# Shaping a minibinder against a ParE-like toxin domain

Covering greasy side chains without stranding the charges beside them is the chemical problem posed by this ParE-like toxin domain-containing protein from Pseudomonadota. Its binding site mixes aromatic and aliphatic groups with carboxylates, across helices and strands. Every structure and binding effect described here was computed, not measured.

Target sequence: MNHFAAPSFWEAYGKLSPAIQAKADTSFAKLRADPFYPSLHFKQVGRYWSARIDLNHRAVAIRDQDDFVWFWIGTHSEYDRLLK

Starting binder, 94 residues: SDSKSAKQMIKYMEKAQNIYSAKKQAKYFKEIYPHASPNMKKFIEKLAKKNPEFKKKAKKYYKIIYKEVKKEAKTKEDEKALKFLKEIIKILES

In silico complex, binder last:
Amino acid sequence: MNHFAAPSFWEAYGKLSPAIQAKADTSFAKLRADPFYPSLHFKQVGRYWSARIDLNHRAVAIRDQDDFVWFWIGTHSEYDRLLK
Amino acid sequence: SDSKSAKQMIKYMEKAQNIYSAKKQAKYFKEIYPHASPNMKKFIEKLAKKNPEFKKKAKKYYKIIYKEVKKEAKTKEDEKALKFLKEIIKILES
């Protein structure tokens, strides 16, 4: 299972505060170690896959076989709009 | 930080070219592109001005994708993607 982060993810990541960036880094380290780590809530939502960064932040990926390409990170409200 | 973002984007671009065909890279780009921020071009320009390695690697990456998308362009969405790619490549060539 491989995790990659596309350029659009890094642009969105760059807009986050340093505190949220640190939480994202921790979440992705946990994800790489154990994709089923409970606090991650790593799951399929429609055609995308999502992970929880904290109460108010989510990240989104496309899946191709065992590869995940993370393309977005942001607030939960932006995430709700993206997945509609 | 911009330095971290540039390093991570270079890492992705190099990895994608090592693992994925041009066709698959174009497929991922077309799936992701509609969700990209309107500020993406300014972000790439900012990184390219500060980081010559990023500029070089990004230019190669987006040119490969442009060529592949152009070869199979069929839809209005494909034309929008080509316009976006052309604009990014122009920034990276300046």

Each round tested replacements in the current lead, the best design so far. Replacements always refer to binder residues.

## The aromatic contacts

In round 1, the binder carrying Y12E/Y20R/S37Y was predicted to attach less firmly than the starting design, which stayed the lead. Binder Y12, in helix 1, had covered target F4, A5, A6, P7 and V69, whereas glutamate reached only A5. The two loop replacements lost their hydrogen bonds, from position 20 to target D67 and from 37 to target E11 and K15. A carboxylate probably suited the nonpolar patch poorly, though all three losses could have mattered.

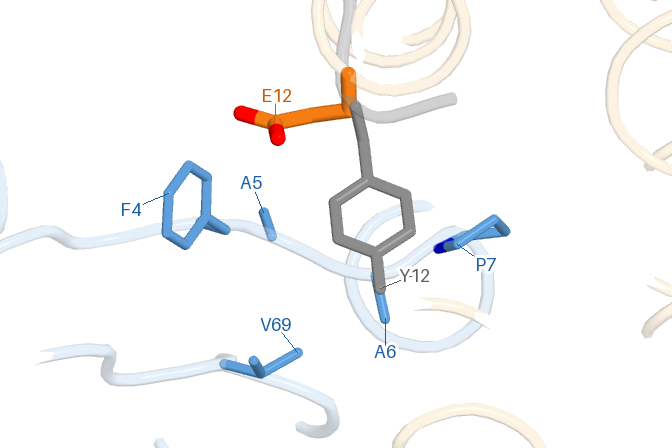
Y12E beside target F4, A5, A6, P7 and V69, with the old side chain gray, the new one orange and target residues blue. Dashes in these pictures mark polar contacts in a single prediction; the text follows the consensus of the predictions, so the two can differ.

In round 2, the Q8G/E87D change was predicted to help binding and became the current lead. Glutamine in helix 1 had rested against target W10. Glycine instead hydrogen-bonded to W10 through its backbone, and binder S5 gained a bond to that tryptophan's backbone. Removing a side chain plausibly let the helix settle closer. Position 87, in helix 5, made no lasting contact either way, but its effect was not tested separately.

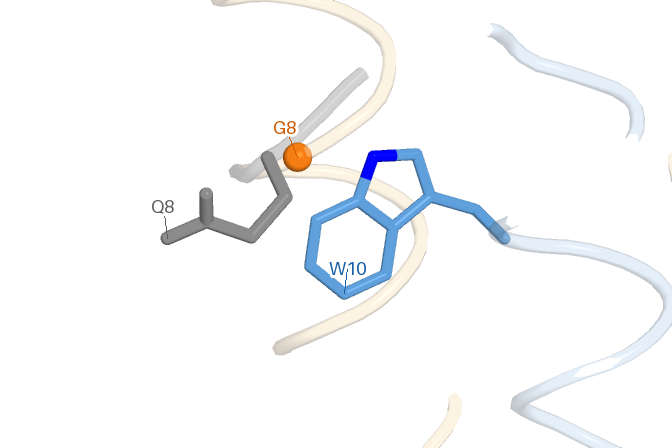
Q8G beside target W10.

According to the prediction, round 3's G8S/H35I variant bound far worse than the lead. Serine leaned on target W10 without glycine's backbone bond. In helix 2, isoleucine still touched target Y48 and F71 but lost histidine's contact with L82 and, lacking a polar group, its hydrogen bond to Y48. Either missing bond might have contributed.

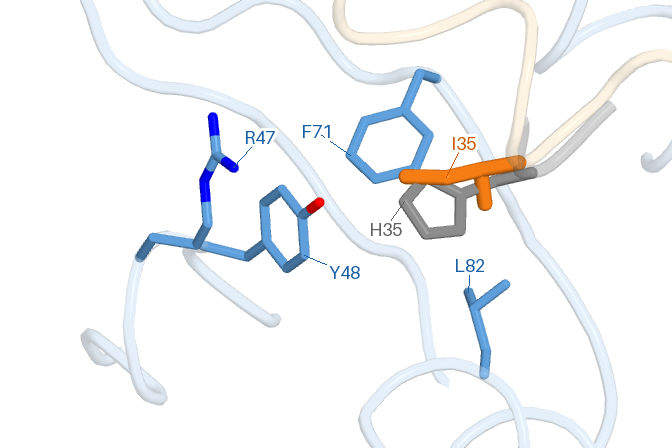
H35I among target R47, Y48, F71 and L82.

Round 4's Y12M/Y28L variant, modelled with the target, seemed about equal as a binder and was not kept. Methionine retained only target F4 and P7. Leucine, in helix 2, stayed against target D64 and V69 but lost I62 and the hydrogen bond to D64. The G8 bond also disappeared. Nonpolar substitutes apparently sufficed, perhaps helped by new contacts, including a salt bridge from binder K27 to target D64.

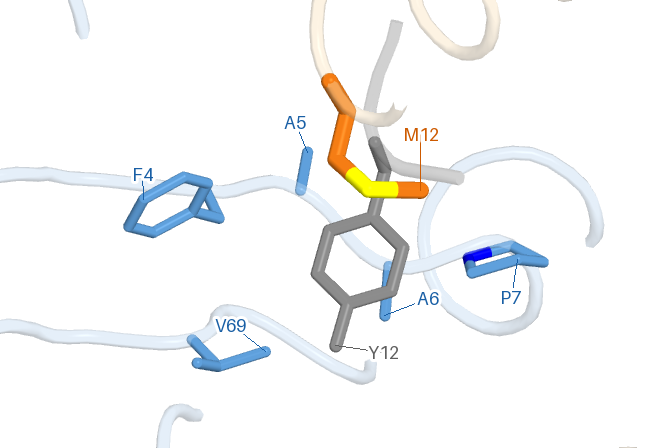
Y12M beside target F4, A5, A6, P7 and V69.

For round 5, the model estimated that Y20F boosted binding, and it joined the lead. Without its hydroxyl, this loop residue traded a hydrogen bond to target D67 for packing against target F4, while binder K27 paired with target D64. This single replacement suggested that nonpolar contact, with the accompanying adjustment, was worth more here than the hydrogen bond.

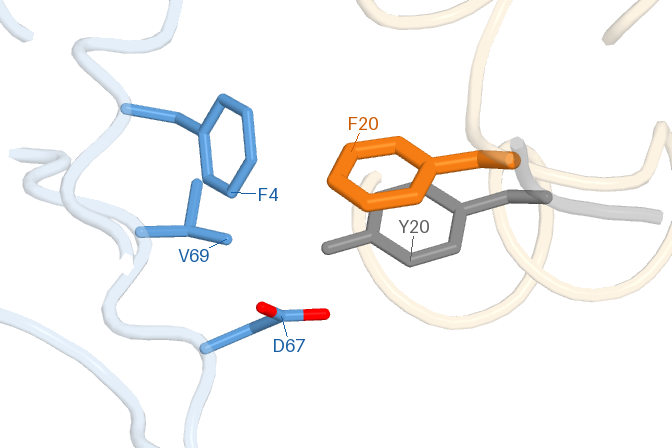
Y20F near target F4, D67 and V69.

## The target's first helix and neighboring strands

Round 6 tried M9L/E31N, a probable large impairment. Binder M9, in helix 1, had spanned target P7, W10 and E11, and leucine lost E11. Asparagine in helix 2 only grazed target I62, where glutamate had packed. Binder S5 and G8 both lost their bonds to target W10, so branched leucine may have unsettled helix 1.

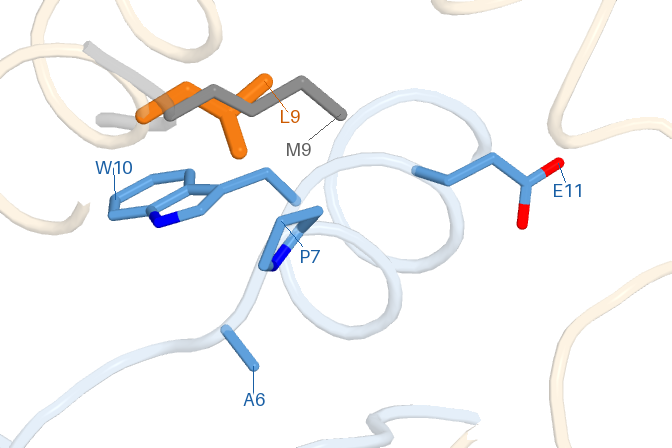
M9L beside target A6, P7, W10 and E11.

Carrying M9K/S37H/M40F in round 7, the binder was expected to attach far less firmly. Lysine left methionine's site for target G14, and histidine lost serine's bond to target E11. Phenylalanine in helix 3 preserved the contacts with target P7, S8 and E11. The whole binder shifted, breaking its K4 salt bridge to target D25, which made the damage hard to assign.

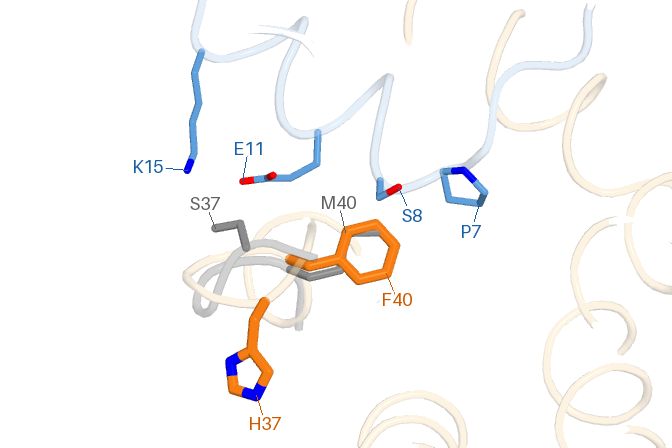
M40F and S37H near target P7, S8, E11 and K15.

In round 8, the K4P/G8S/M9K change was predicted to hurt binding severely. Binder K4 had packed against and hydrogen-bonded to target Y13 while pairing with D25. Proline, uncharged and awkward within helices, did none of this. Serine again lacked the backbone bond to target W10, and lysine at 9 touched only W10. Together they probably loosened helix 1.

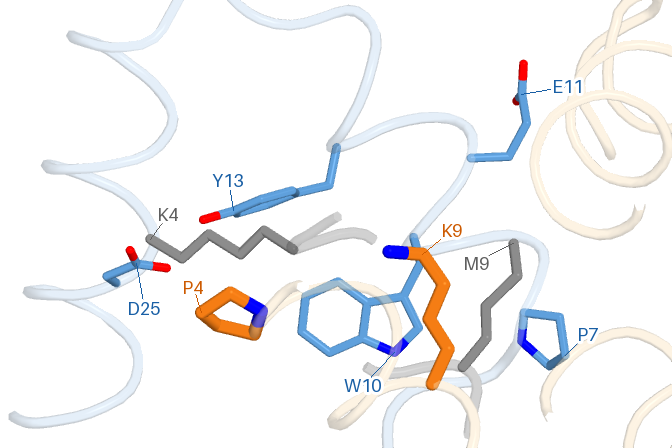
M9K and K4P near target P7, W10, E11, Y13 and D25.

The prediction for round 9 had K4R/S37P binding worse than the lead. Arginine kept the salt bridge to target D25 and packed against W10 and Y13, but lost the hydrogen bond to Y13. Proline touched target S8 and E11 yet could not donate serine's bond to E11. The added packing apparently did not compensate.

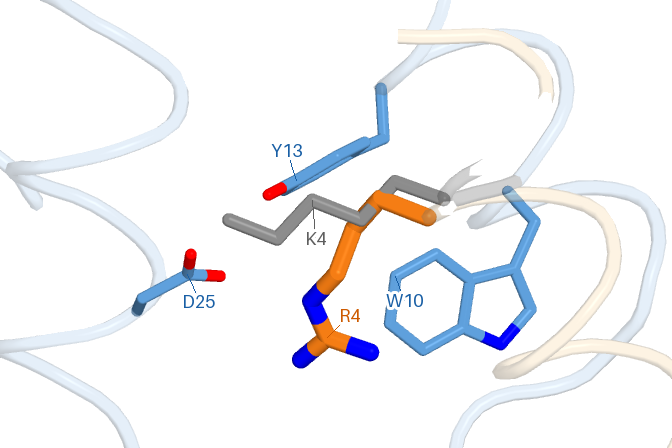
K4R beside target W10, Y13 and D25.

Modelled in complex, round 10's M13S/Y28H/F43Y variant seemed a weaker binder. Histidine reproduced tyrosine's contacts with target I62, D64 and V69, including the hydrogen bond, and tyrosine in helix 3 stayed against target E11. Serine lost methionine's faint touch on target P7, and binder H35 left target L82. These small differences did not clearly explain the result.

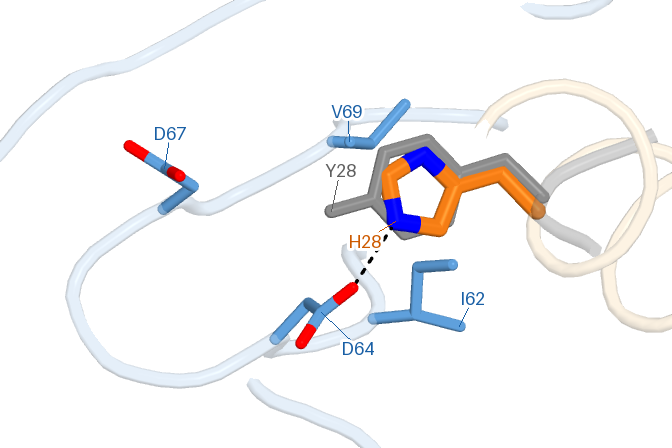
Y28H among target I62, D64, D67 and V69.

The model estimated that round 11's M9W/F43K diminished binding. Tryptophan kept methionine's partners, target P7, W10 and E11, and lysine lay against E11 as phenylalanine had, without forming a salt bridge. Binder S5 lost its packing against target W10, hinting that the bulky indole crowded helix 1.

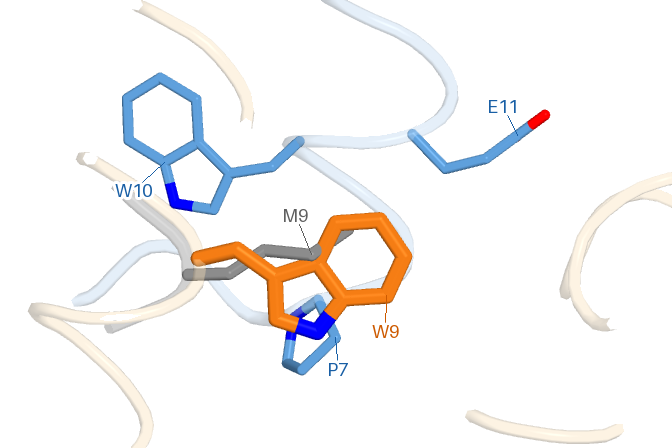
M9W beside target P7, W10 and E11.

## The rim and the outer surface

Round 12 tried K15R/K27R, a probable wash that left the lead unchanged. In helix 1, R15 kept the contact with target F4 and added a hydrogen bond to the backbone of target H3. In helix 2, R27 preserved the salt bridge to target D64. Both long, positive side chains seemed to serve, and the extra bond brought no evident gain.

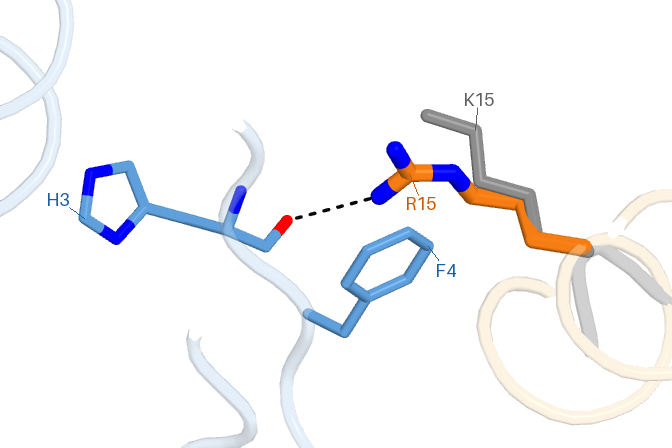
K15R beside target H3 and F4.

Carrying E68Q in round 13, the binder was predicted to attach about as firmly, and the lead stood. Neither side chain at this helix 4 position steadily touched the target, so the charge probably mattered little.

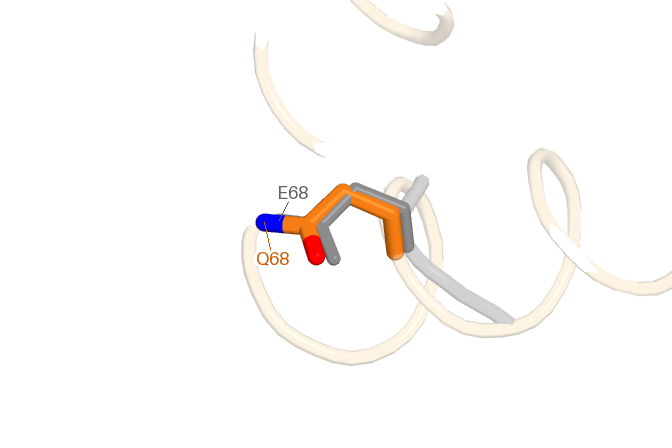
E68Q, with no target residue close enough to draw.

In round 14, the E31H/S37G change was computed to hurt binding. Histidine packed against target I62 as glutamate had, but glycine lost the hydrogen bond to target E11, and binder H35 slipped from target L82. The missing serine hydroxyl was a plausible cause, although position 37 was never changed alone.

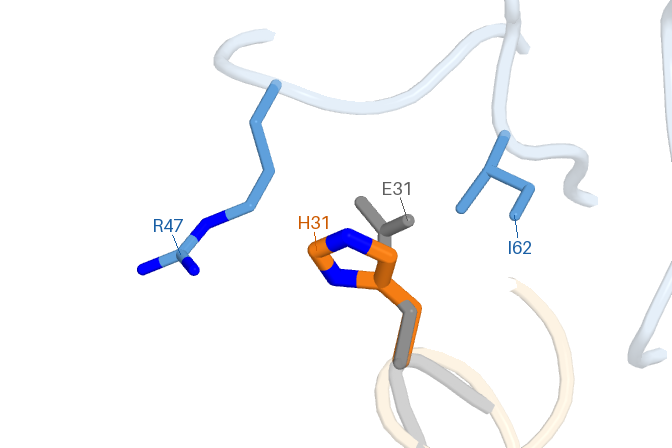
E31H near target R47 and I62.

## The faces of the binder's helices

According to the prediction, round 15's S5L/M9A/K15Q variant bound better, and it became the lead. Leucine in helix 1 gave up serine's hydrogen bond to target W10 but spread across W10, Y13 and G14. Alanine only brushed W10, which binder F43 now touched again, and glutamine kept lysine's contact with target F4. A broader nonpolar contact at 5, with less bulk at 9, may have improved the fit.

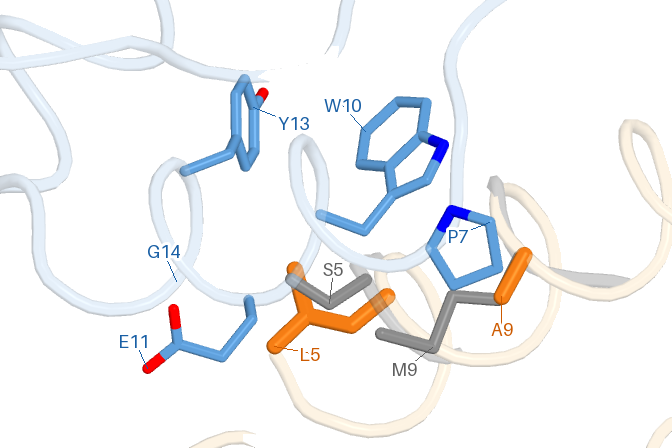
S5L and M9A near target P7, W10, E11, Y13 and G14.

Round 16's F20N/K27Y/M40L variant seemed a weaker binder in the model. Asparagine lost the packing against target F4, and tyrosine lost the salt bridge to D64. Leucine kept target P7 and S8 but not E11, while binder S37 lost its bonds to target E11 and K15. The cost was probably shared.

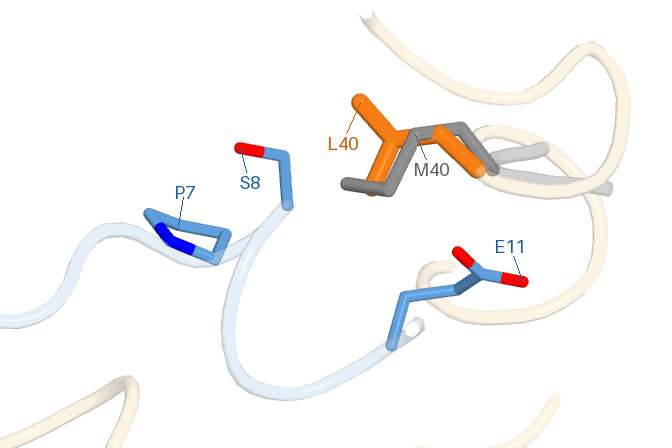
M40L beside target P7, S8 and E11.

## What this target wants from a binder

The best design was round 15's, carrying S5L/Q8G/M9A/K15Q/Y20F/E87D. It was predicted to bind far better than the start, with a confidently modelled interface.

Final sequence: SDSKLAKGAIKYMEQAQNIFSAKKQAKYFKEIYPHASPNMKKFIEKLAKKNPEFKKKAKKYYKIIYKEVKKEAKTKEDEKALKFLKDIIKILES

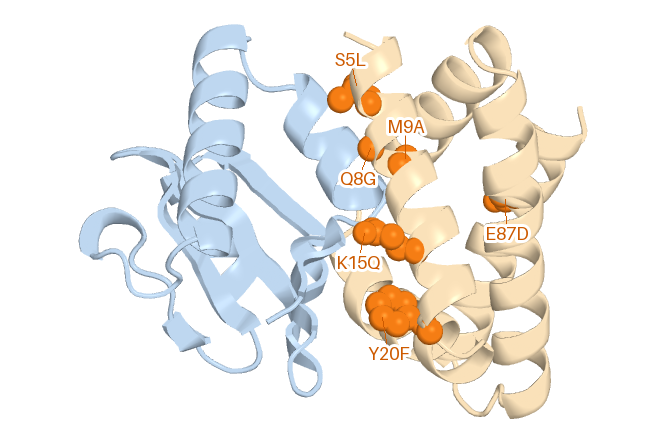
The final complex, with the target pale blue, the binder pale orange and side chains differing from the start as orange spheres.

Along binder helix 1, the predictions favored lysine at 4 for target Y13 and D25, leucine at 5 over target W10, and glycine at 8. Alanine at 9 was in the best design, whereas variants with leucine, lysine or tryptophan there fared poorly. Around target F4, they favored phenylalanine at 20 and tyrosine or methionine at 12.

Facing the target's strands, the favored binder had a positive side chain at 27 for target D64, tyrosine at 28 and isoleucine at 32 against target I62, and histidine at 35 bonding to target Y48. Near target E11, it kept serine at 37, methionine at 40 and phenylalanine at 43.

The predictions discouraged serine at 8, proline at 4, glutamate at 12, arginine or asparagine at 20, and every tested substitute for S37. Since most replacements came in groups, these preferences remained inferences, with Y20F the only predicted gain traced to a single change.